Antibody Fv variants against a DUF2630 family protein

The target is a bacterial DUF2630 family protein: MRFADDATIEAYREAWSAWQKQLDHLHRVFLDGEPIRPDQLKGLLGREARAKERWEAARRKLLGLDSPLAEPGGKPAEGGNPFK

The starting Fv (chains H: and L:, each numbered sequentially, with target residues left unprefixed): VH: QVQLVQSGAEVKKPGASVKVSCKAFGYTFTDHVFHWVRQAPGQGLEWVGWINPGLGTTRYAQKFQGRVTMTRDTSISTAYMELSRLRSDDTAVYYCARYDTTEYDAIDSWGQGTMVTVSS VL: DIQMTQSPSSVSASVGDRVTIACQASQYIDNSVNWYQQRPGKAPQLLIYAASNLHSGVPSRFSGSGSGTDFTLTINSLQPEDFATYYCQQDFDTPWTFGGGTKLEIK

Predicted starting complex, target first:
Amino acid sequence: MRFADDATIEAYREAWSAWQKQLDHLHRVFLDGEPIRPDQLKGLLGREARAKERWEAARRKLLGLDSPLAEPGGKPAEGGNPFK
Amino acid sequence: QVQLVQSGAEVKKPGASVKVSCKAFGYTFTDHVFHWVRQAPGQGLEWVGWINPGLGTTRYAQKFQGRVTMTRDTSISTAYMELSRLRSDDTAVYYCARYDTTEYDAIDSWGQGTMVTVSS
Amino acid sequence: DIQMTQSPSSVSASVGDRVTIACQASQYIDNSVNWYQQRPGKAPQLLIYAASNLHSGVPSRFSGSGSGTDFTLTINSLQPEDFATYYCQQDFDTPWTFGGGTKLEIK
């Protein structure tokens, strides 16, 4: 049984790894007291947020949640929410 | 005036350990992160790691992971770096350095350096 | 890891000359570069922080510039005390890394 093609699996692995790198940096600064210049803090927060968004998108594709059938509403282009 | 005073030179055999101390003067010891940087004779600067003396947290360069331990004693305002399983290519001057978090957000003060020589 | 490539590795110059030292990061690091001067047998000393800001007590003949990946240190009108080794260093992310150094020698 296959759930996703190799390209989708690879994109997920890359997005996960990229997000974990930024999250680790954020944790080192906020939890472990790693120094950061104040003018670099906004950049760190932005990089972590963008990497998380990319991971969330890759996760939806891997799990099949990003199909047109997943859209809410009455008669969507492809049948709407997969939970109806 | 900020001053960092390091322990004296050491000569070690391969396989031994060395512990270098760095005593801080002229500021609140726990307010600033310490970095350790080494320099082999005639070579450039190499970052070893940092210790946050308030939290006791550390981070080491991967090359030293498993061989270096950084500690501190807040009661005497002193940071320590211990390097184990010494090799001849660990021969270097070891510097402690203070990262200033109030004005520059950069390393602004260095110890005088501690020469560690590893030879059989 | 972020690599810092520094050039030239050495330069010979005379008192009064202008010298420019380059440093290139292997990735975007914004302005997260510091410059240090090291005289023989001494610890390094901070010259420039955050790419372009002079540390306290540093003469105005020193200047830094750049952002992103390409950075320079410029010394205008060299003085006898400026003959030393210079290092760039990135503090964008750990491990913090230094350039290979530039030895400035009297001609």

The structures and binding outcomes here are all computed predictions, with no measurements behind them.

Q: What's the binding outcome of L:S32F, in CDR-L1?

A: A large predicted reduction. The small L:S32 only grazes target R37 and Q40, and with phenylalanine there the Fv cannot be placed reliably on the target. The ring may be too bulky for the space, though there are no new contacts to confirm it. The starting design remains the template, the best design so far and the one each trial mutates.

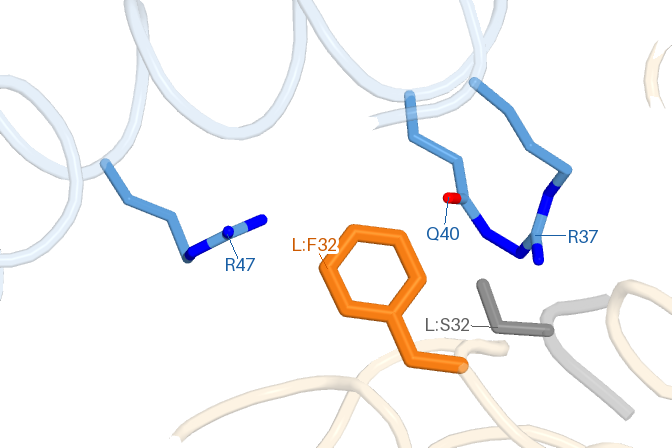
L:S32F beside target R37, Q40 and R47, with the old side chain gray, the new one orange and target residues blue. Only one of the repeated predictions is pictured each time, with dashes for its possible hydrogen bonds; some don't hold up in repeat predictions, and the text doesn't count them.

Q: What's the verdict on L:D93N, in CDR-L3?

A: Very unfavourable, with far weaker predicted binding. L:D93 rests against target H25 and forms a salt bridge with R28, although it also lies near the like-charged E34. Asparagine has almost the same shape but no charge, and the variant yields no dependable model of the complex. That suggests the attraction to R28 matters more than any repulsion from E34. The aspartate stays.

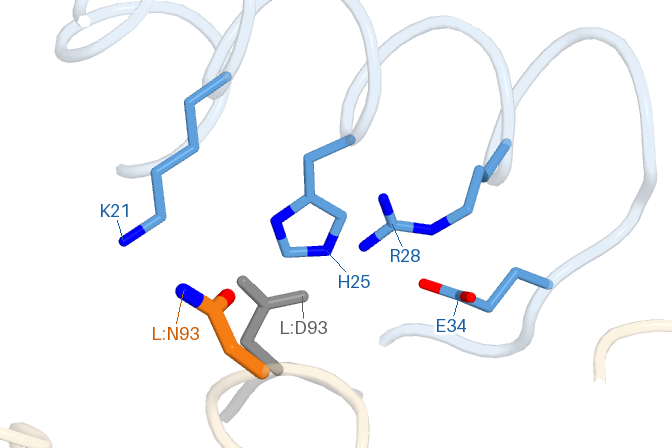
L:D93N laid onto the template's pose, with target K21, H25, R28 and E34.

Q: Is binding to the target diminished in the H:D105Y variant?

A: No, it is predicted to be enhanced. In CDR-H3, H:D105 lies against target R37 without forming a salt bridge. Tyrosine keeps that contact and reaches P38 as well. An aromatic ring offers a broad surface to arginine and proline side chains, which probably suits this spot better than a short carboxylate. H:D105Y is carried forward in the new template.

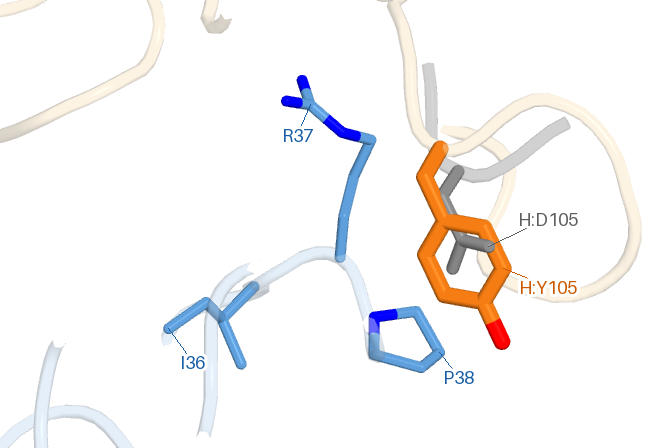
H:D105Y with target I36, R37 and P38.

Q: Could you tell me whether L:D93S makes this a weaker binder?

A: Yes, a weaker one in the prediction. In the current template, L:D93 touches and hydrogen-bonds to target H25 and pairs with R28. Serine retains only a hydrogen bond to R28, while its neighbour L:T94 gains contact with E34. A neutral hydrogen bond seems to be only a partial substitute for what the aspartate provides, and the mutation is dropped.

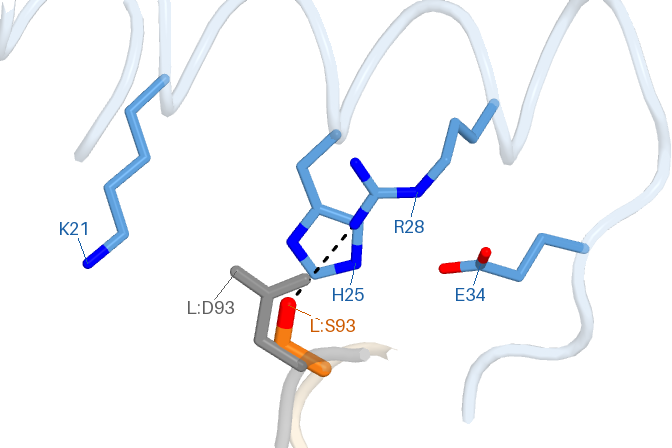
L:D93S with target K21, H25, R28 and E34.

Q: Is binding better after H:R59P, or not?

A: Not better; it is predicted to be worse. H:R59, in CDR-H2, forms a salt bridge with target D24 and lies along R28 despite their shared positive charge. Proline loses the bridge and hardly reaches R28. New contacts from H:W50 to G33 and from H:Y105 to I36 do not make up for it. The cause could be the lost contacts or proline's constraint on the backbone. The template keeps its arginine.

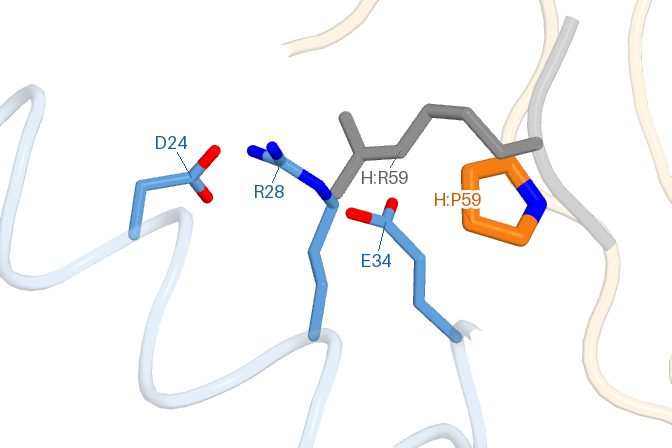
H:R59P with target D24, R28 and E34.

Q: Does H:N52D help or hurt?

A: It hurts predicted binding badly. H:N52, in CDR-H2, hydrogen-bonds to the backbone of target G33, and the aspartate variant has no convincing bound arrangement. Aspartate cannot donate a hydrogen bond as the amide can, and it brings a negative charge near target D32 and E34. Either could account for the result. The asparagine is retained.

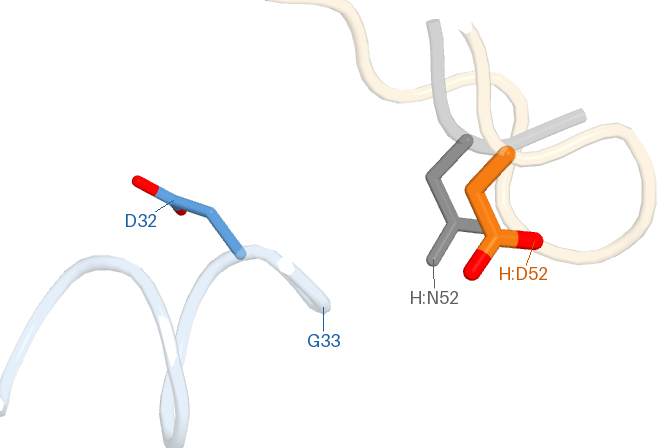
H:N52D with target D32 and G33.

Q: What's the binding outcome of H:T57A?

A: A predicted reduction. H:T57, also in CDR-H2, sits against target D32 and hydrogen-bonds to its backbone. Alanine still touches D32 but has no hydroxyl for the bond, and H:N52 picks up a bond to that backbone instead. Threonine's hydroxyl, its branched shape or both may be what is missed. The template is unchanged.

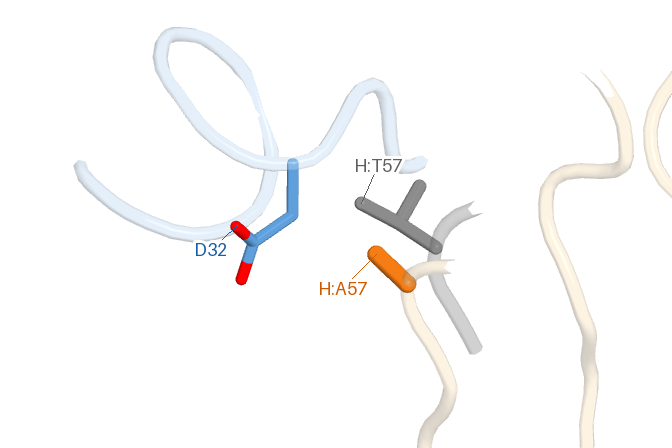
H:T57A with target D32.

Q: What's the verdict on L:W96V?

A: Neutral, with computed binding about the same. L:W96, in CDR-L3, leans on target P35, whereas the smaller valine makes no lasting contact with the target. The hydrogen bonds from L:D30 and L:N31 to Q40 also disappear. Both the ring contact and those bonds appear dispensable here, but the mutation brings no gain and is not kept.

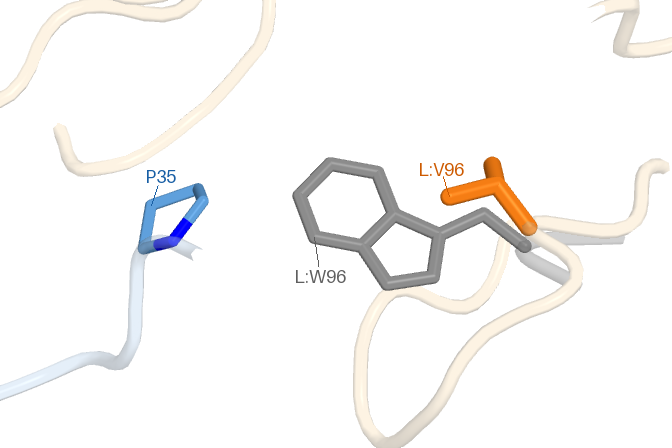
L:W96V with target P35.

Q: Is binding diminished in the L:D93H variant?

A: Yes, greatly diminished in the prediction. Histidine still touches target H25 but loses the hydrogen bond to it and the salt bridge with R28. New hydrogen bonds to R37, from L:N34 and the backbone of H:Y104, do not compensate. Asparagine, serine and histidine all remove the negative charge and all fall behind, which points to that charge as the key feature. Serine may suffer least because it still bonds to R28. L:D93 stays.

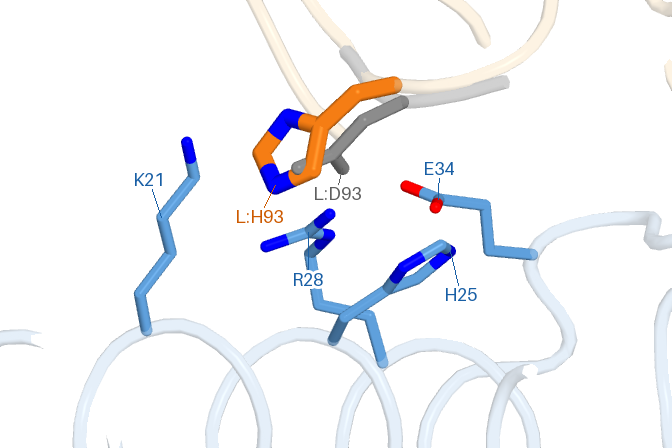
L:D93H with target K21, H25, R28 and E34.

Q: I was wondering whether L:T94S makes this a weaker binder.

A: Not weaker, just about equivalent as modelled. L:T94, in CDR-L3, hydrogen-bonds to target R28. Serine keeps that bond and adds one to E34, with no clear benefit. The hydroxyl common to both residues seems sufficient, and threonine's methyl group optional. The template keeps threonine.

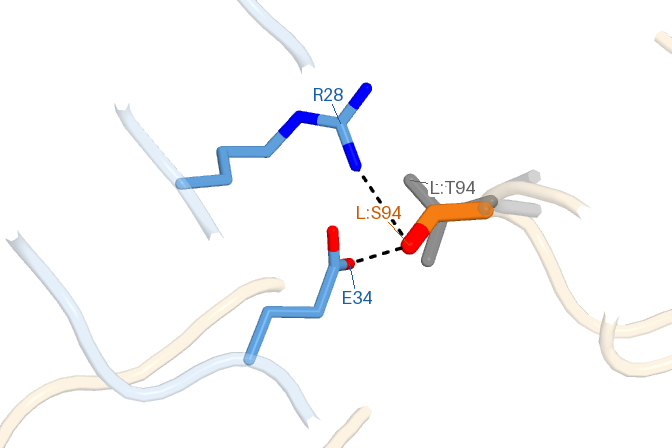
L:T94S with target R28 and E34.

Q: Is binding better after H:R59Y, or not?

A: Not better; predicted binding is essentially unchanged. Tyrosine gives up the salt bridge with target D24, but it stays against R28 and removes the positive charge beside it. The bridge is therefore not indispensable. Set beside the proline result, this suggests the position needs a side chain long enough to lie along R28, or a backbone free of proline's constraint. The mutation is not carried forward.

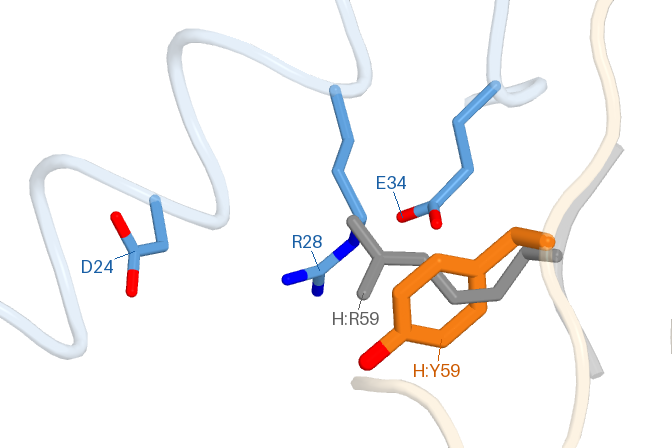
H:R59Y with target D24, R28 and E34.

Q: Does H:Y105F help or hurt?

A: Neither, according to the prediction. Phenylalanine covers target R37 and P38 as tyrosine does, and its backbone makes a hydrogen bond to R37. The tyrosine hydroxyl thus looks unnecessary, which supports the ring as the source of the earlier gain over aspartate. H:Y105 remains in the template.

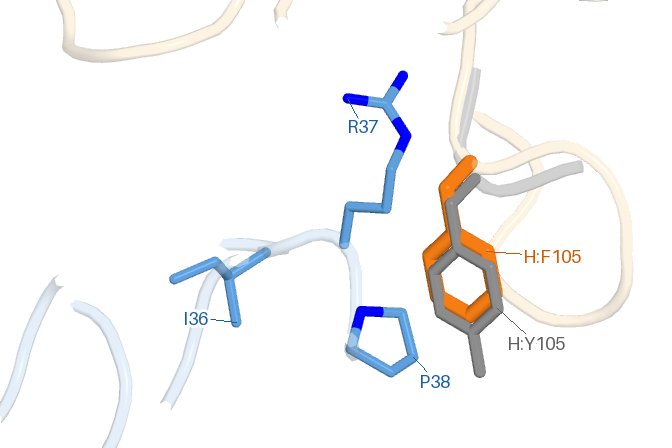
H:Y105F with target I36, R37 and P38.

Q: What's the binding outcome of L:D91Y?

A: A reduction in predicted binding. L:D91, in CDR-L3, forms a salt bridge with target R37, which tyrosine replaces with a neutral hydrogen bond. Elsewhere, H:T101 gains contact with P35 and H:Y105 with I36, while L:N31 loses its bond to Q40. The added packing apparently cannot repay the loss of a countercharge for R37. The aspartate is kept.

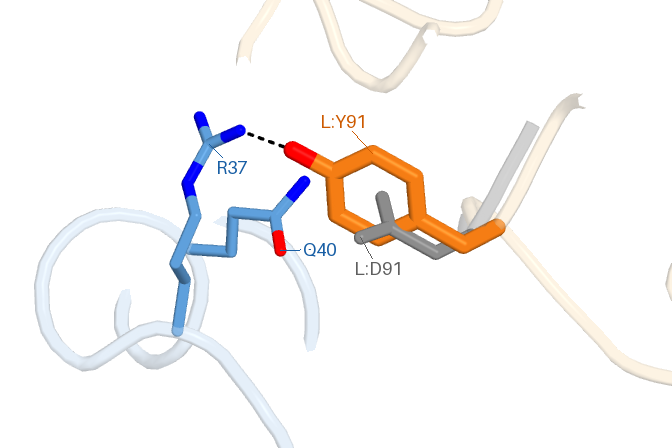
L:D91Y with target R37 and Q40.

Q: What's the verdict on L:S32W?

A: Strongly unfavourable, with much weaker binding expected. In this template L:S32 hydrogen-bonds to target Q40. Tryptophan also bonds to Q40 and presses against both it and R37, but L:D30 and L:N31 lose their bonds to Q40, and L:D93 loses its bond to H25. The same Q40 bonds vanish harmlessly with L:W96V, so their loss alone is an unlikely cause. Since phenylalanine also fares badly here, a large ring probably disturbs the wider fit of the light chain. Serine stays.

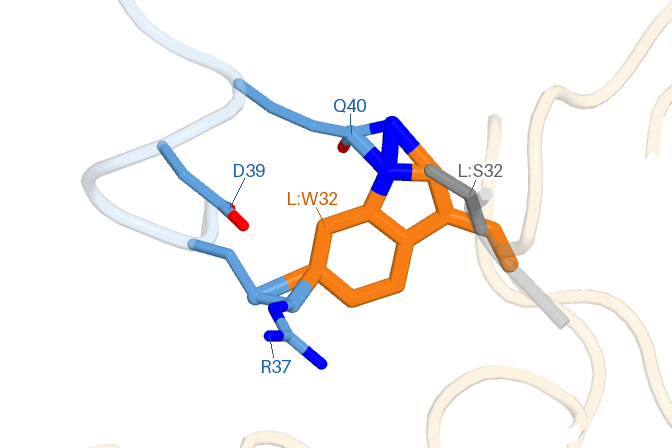
L:S32W with target R37, D39 and Q40.

Q: Is binding diminished in the H:Y104G variant?

A: No, modelled binding is enhanced. H:Y104, in CDR-H3, only brushes target R37, and glycine has no persistent contact of its own, so the effect seems indirect. H:W50 now reaches P35, and L:D91 hydrogen-bonds to Q40 through both side chain and backbone, while L:D30 and L:N31 let go of Q40. Removing a bulky, little-used ring, or making the loop more flexible, may allow the neighbouring residues to settle better. H:Y104G joins H:D105Y in the template.

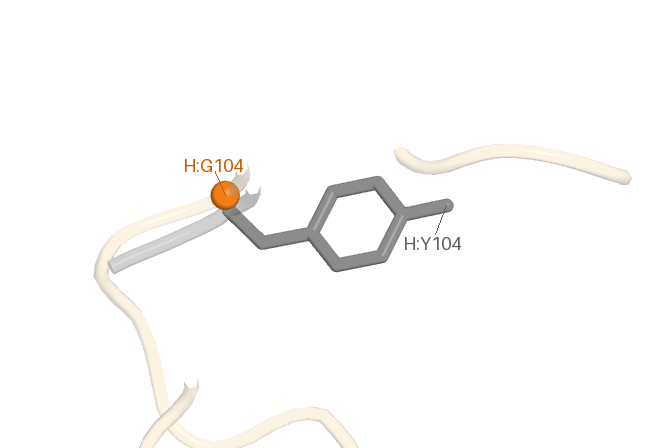
H:Y104G, with no target residue near enough to be drawn.

Q: Could you tell me whether L:Q27M makes this a weaker binder?

A: Not weaker; the two are predicted to be roughly equal. L:Q27, in CDR-L1, makes only glancing contact with target K21, and methionine finds no stable partner. The position probably lies too far out on the rim for this swap of polar for nonpolar to matter. The template is left as it is.

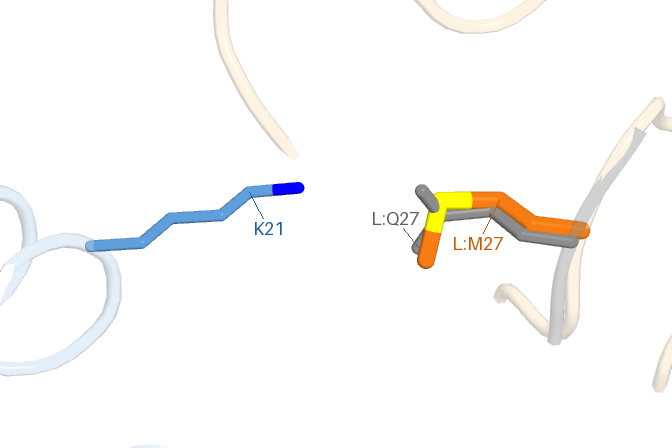
L:Q27M with target K21.

Q: Is binding better after H:L55Q, or not?

A: Not better; computed binding hardly moves. H:L55, in CDR-H2, skims target D32 and G33. Glutamine sits against D32 and hydrogen-bonds to the backbone of target residues L31 and G33. These added contacts do not explain the level result, though the cost of taking a flexible amide out of water might offset them. Leucine is retained.

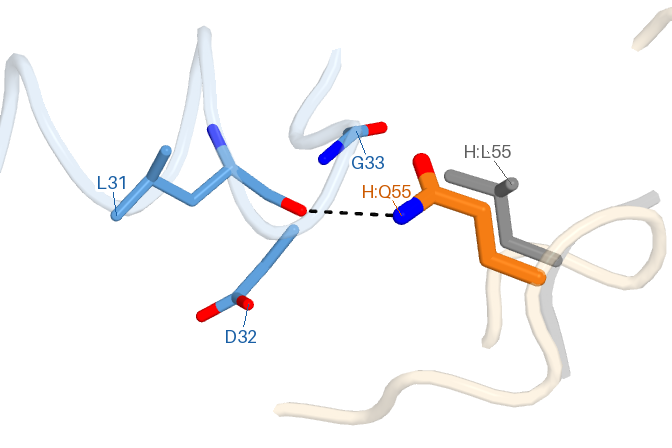
H:L55Q with target L31, D32 and G33.

Q: Does H:T57N help or hurt?

A: It hurts predicted binding. Asparagine, like threonine, touches target D32 and hydrogen-bonds to its backbone, so the contacts do not account for the drop. With alanine also worse, the hydrogen bond alone seems insufficient, and threonine's compact, branched shape may matter to the local fit. H:T57 stays.

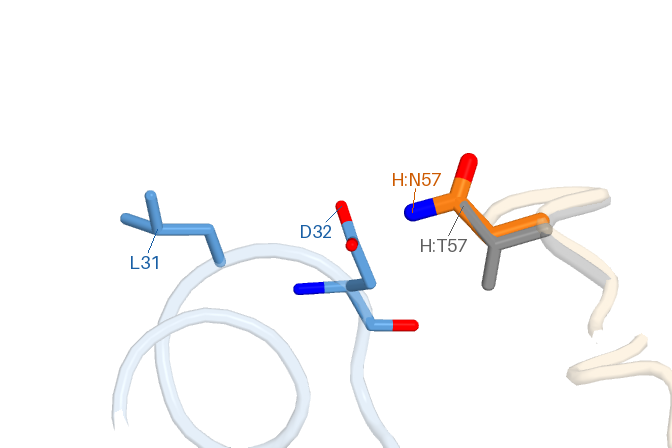
H:T57N with target L31 and D32.

Q: Which design is best overall?

A: The one carrying H:Y104G/H:D105Y. It is predicted to bind far better than the starting design, and its interface is modelled with confidence.

Its sequence: VH: QVQLVQSGAEVKKPGASVKVSCKAFGYTFTDHVFHWVRQAPGQGLEWVGWINPGLGTTRYAQKFQGRVTMTRDTSISTAYMELSRLRSDDTAVYYCARYDTTEGYAIDSWGQGTMVTVSS VL: DIQMTQSPSSVSASVGDRVTIACQASQYIDNSVNWYQQRPGKAPQLLIYAASNLHSGVPSRFSGSGSGTDFTLTINSLQPEDFATYYCQQDFDTPWTFGGGTKLEIK

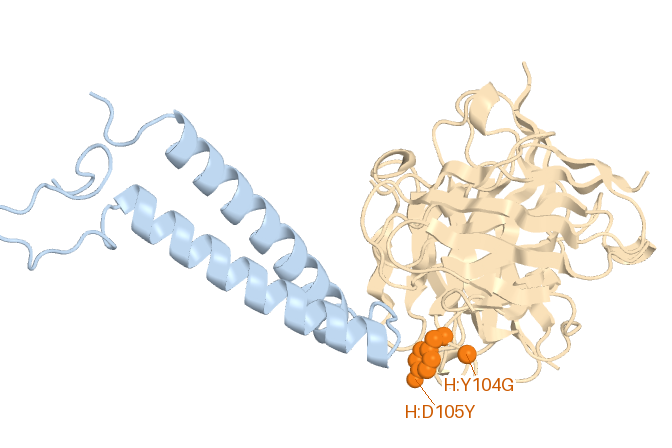
The whole final complex, with the target pale blue, the binder pale orange and the changes H:Y104G/H:D105Y as orange spheres.

Q: What does this target want from a binder?

A: The predictions favour aspartates in CDR-L3 facing the target's arginines: L:D93 for R28, with a hydrogen bond to H25, and L:D91 for R37, with hydrogen bonds to Q40. Nearby, they favour a small serine at L:32 next to Q40, and accept either threonine or serine at L:94 to bond with R28.

On the heavy chain, they favour an aromatic ring at H:105, tyrosine or phenylalanine, over target R37 and P38, with glycine preferred to tyrosine at H:104. The target backbone at D32 and G33 is best served by the neutral, polar H:T57 and H:N52, and either arginine or tyrosine at H:59 can lie along R28. In the final model H:V33, H:W50 and H:Y99 gather around target P35, H:W50 also bonds to E34, L:N31 bonds to R37, and L:F92 rests on R47, though no trial tests these positions.

The predictions argue against removing either CDR-L3 charge, putting a large ring at L:32, an acid at H:52 or proline at H:59, and exchanging H:T57 for alanine or asparagine. They tolerate the mutations tried at L:27, L:96 and H:55. Extra contacts alone do not reliably improve predicted binding, and they do not make up for losing the charge pairs with R28 and R37.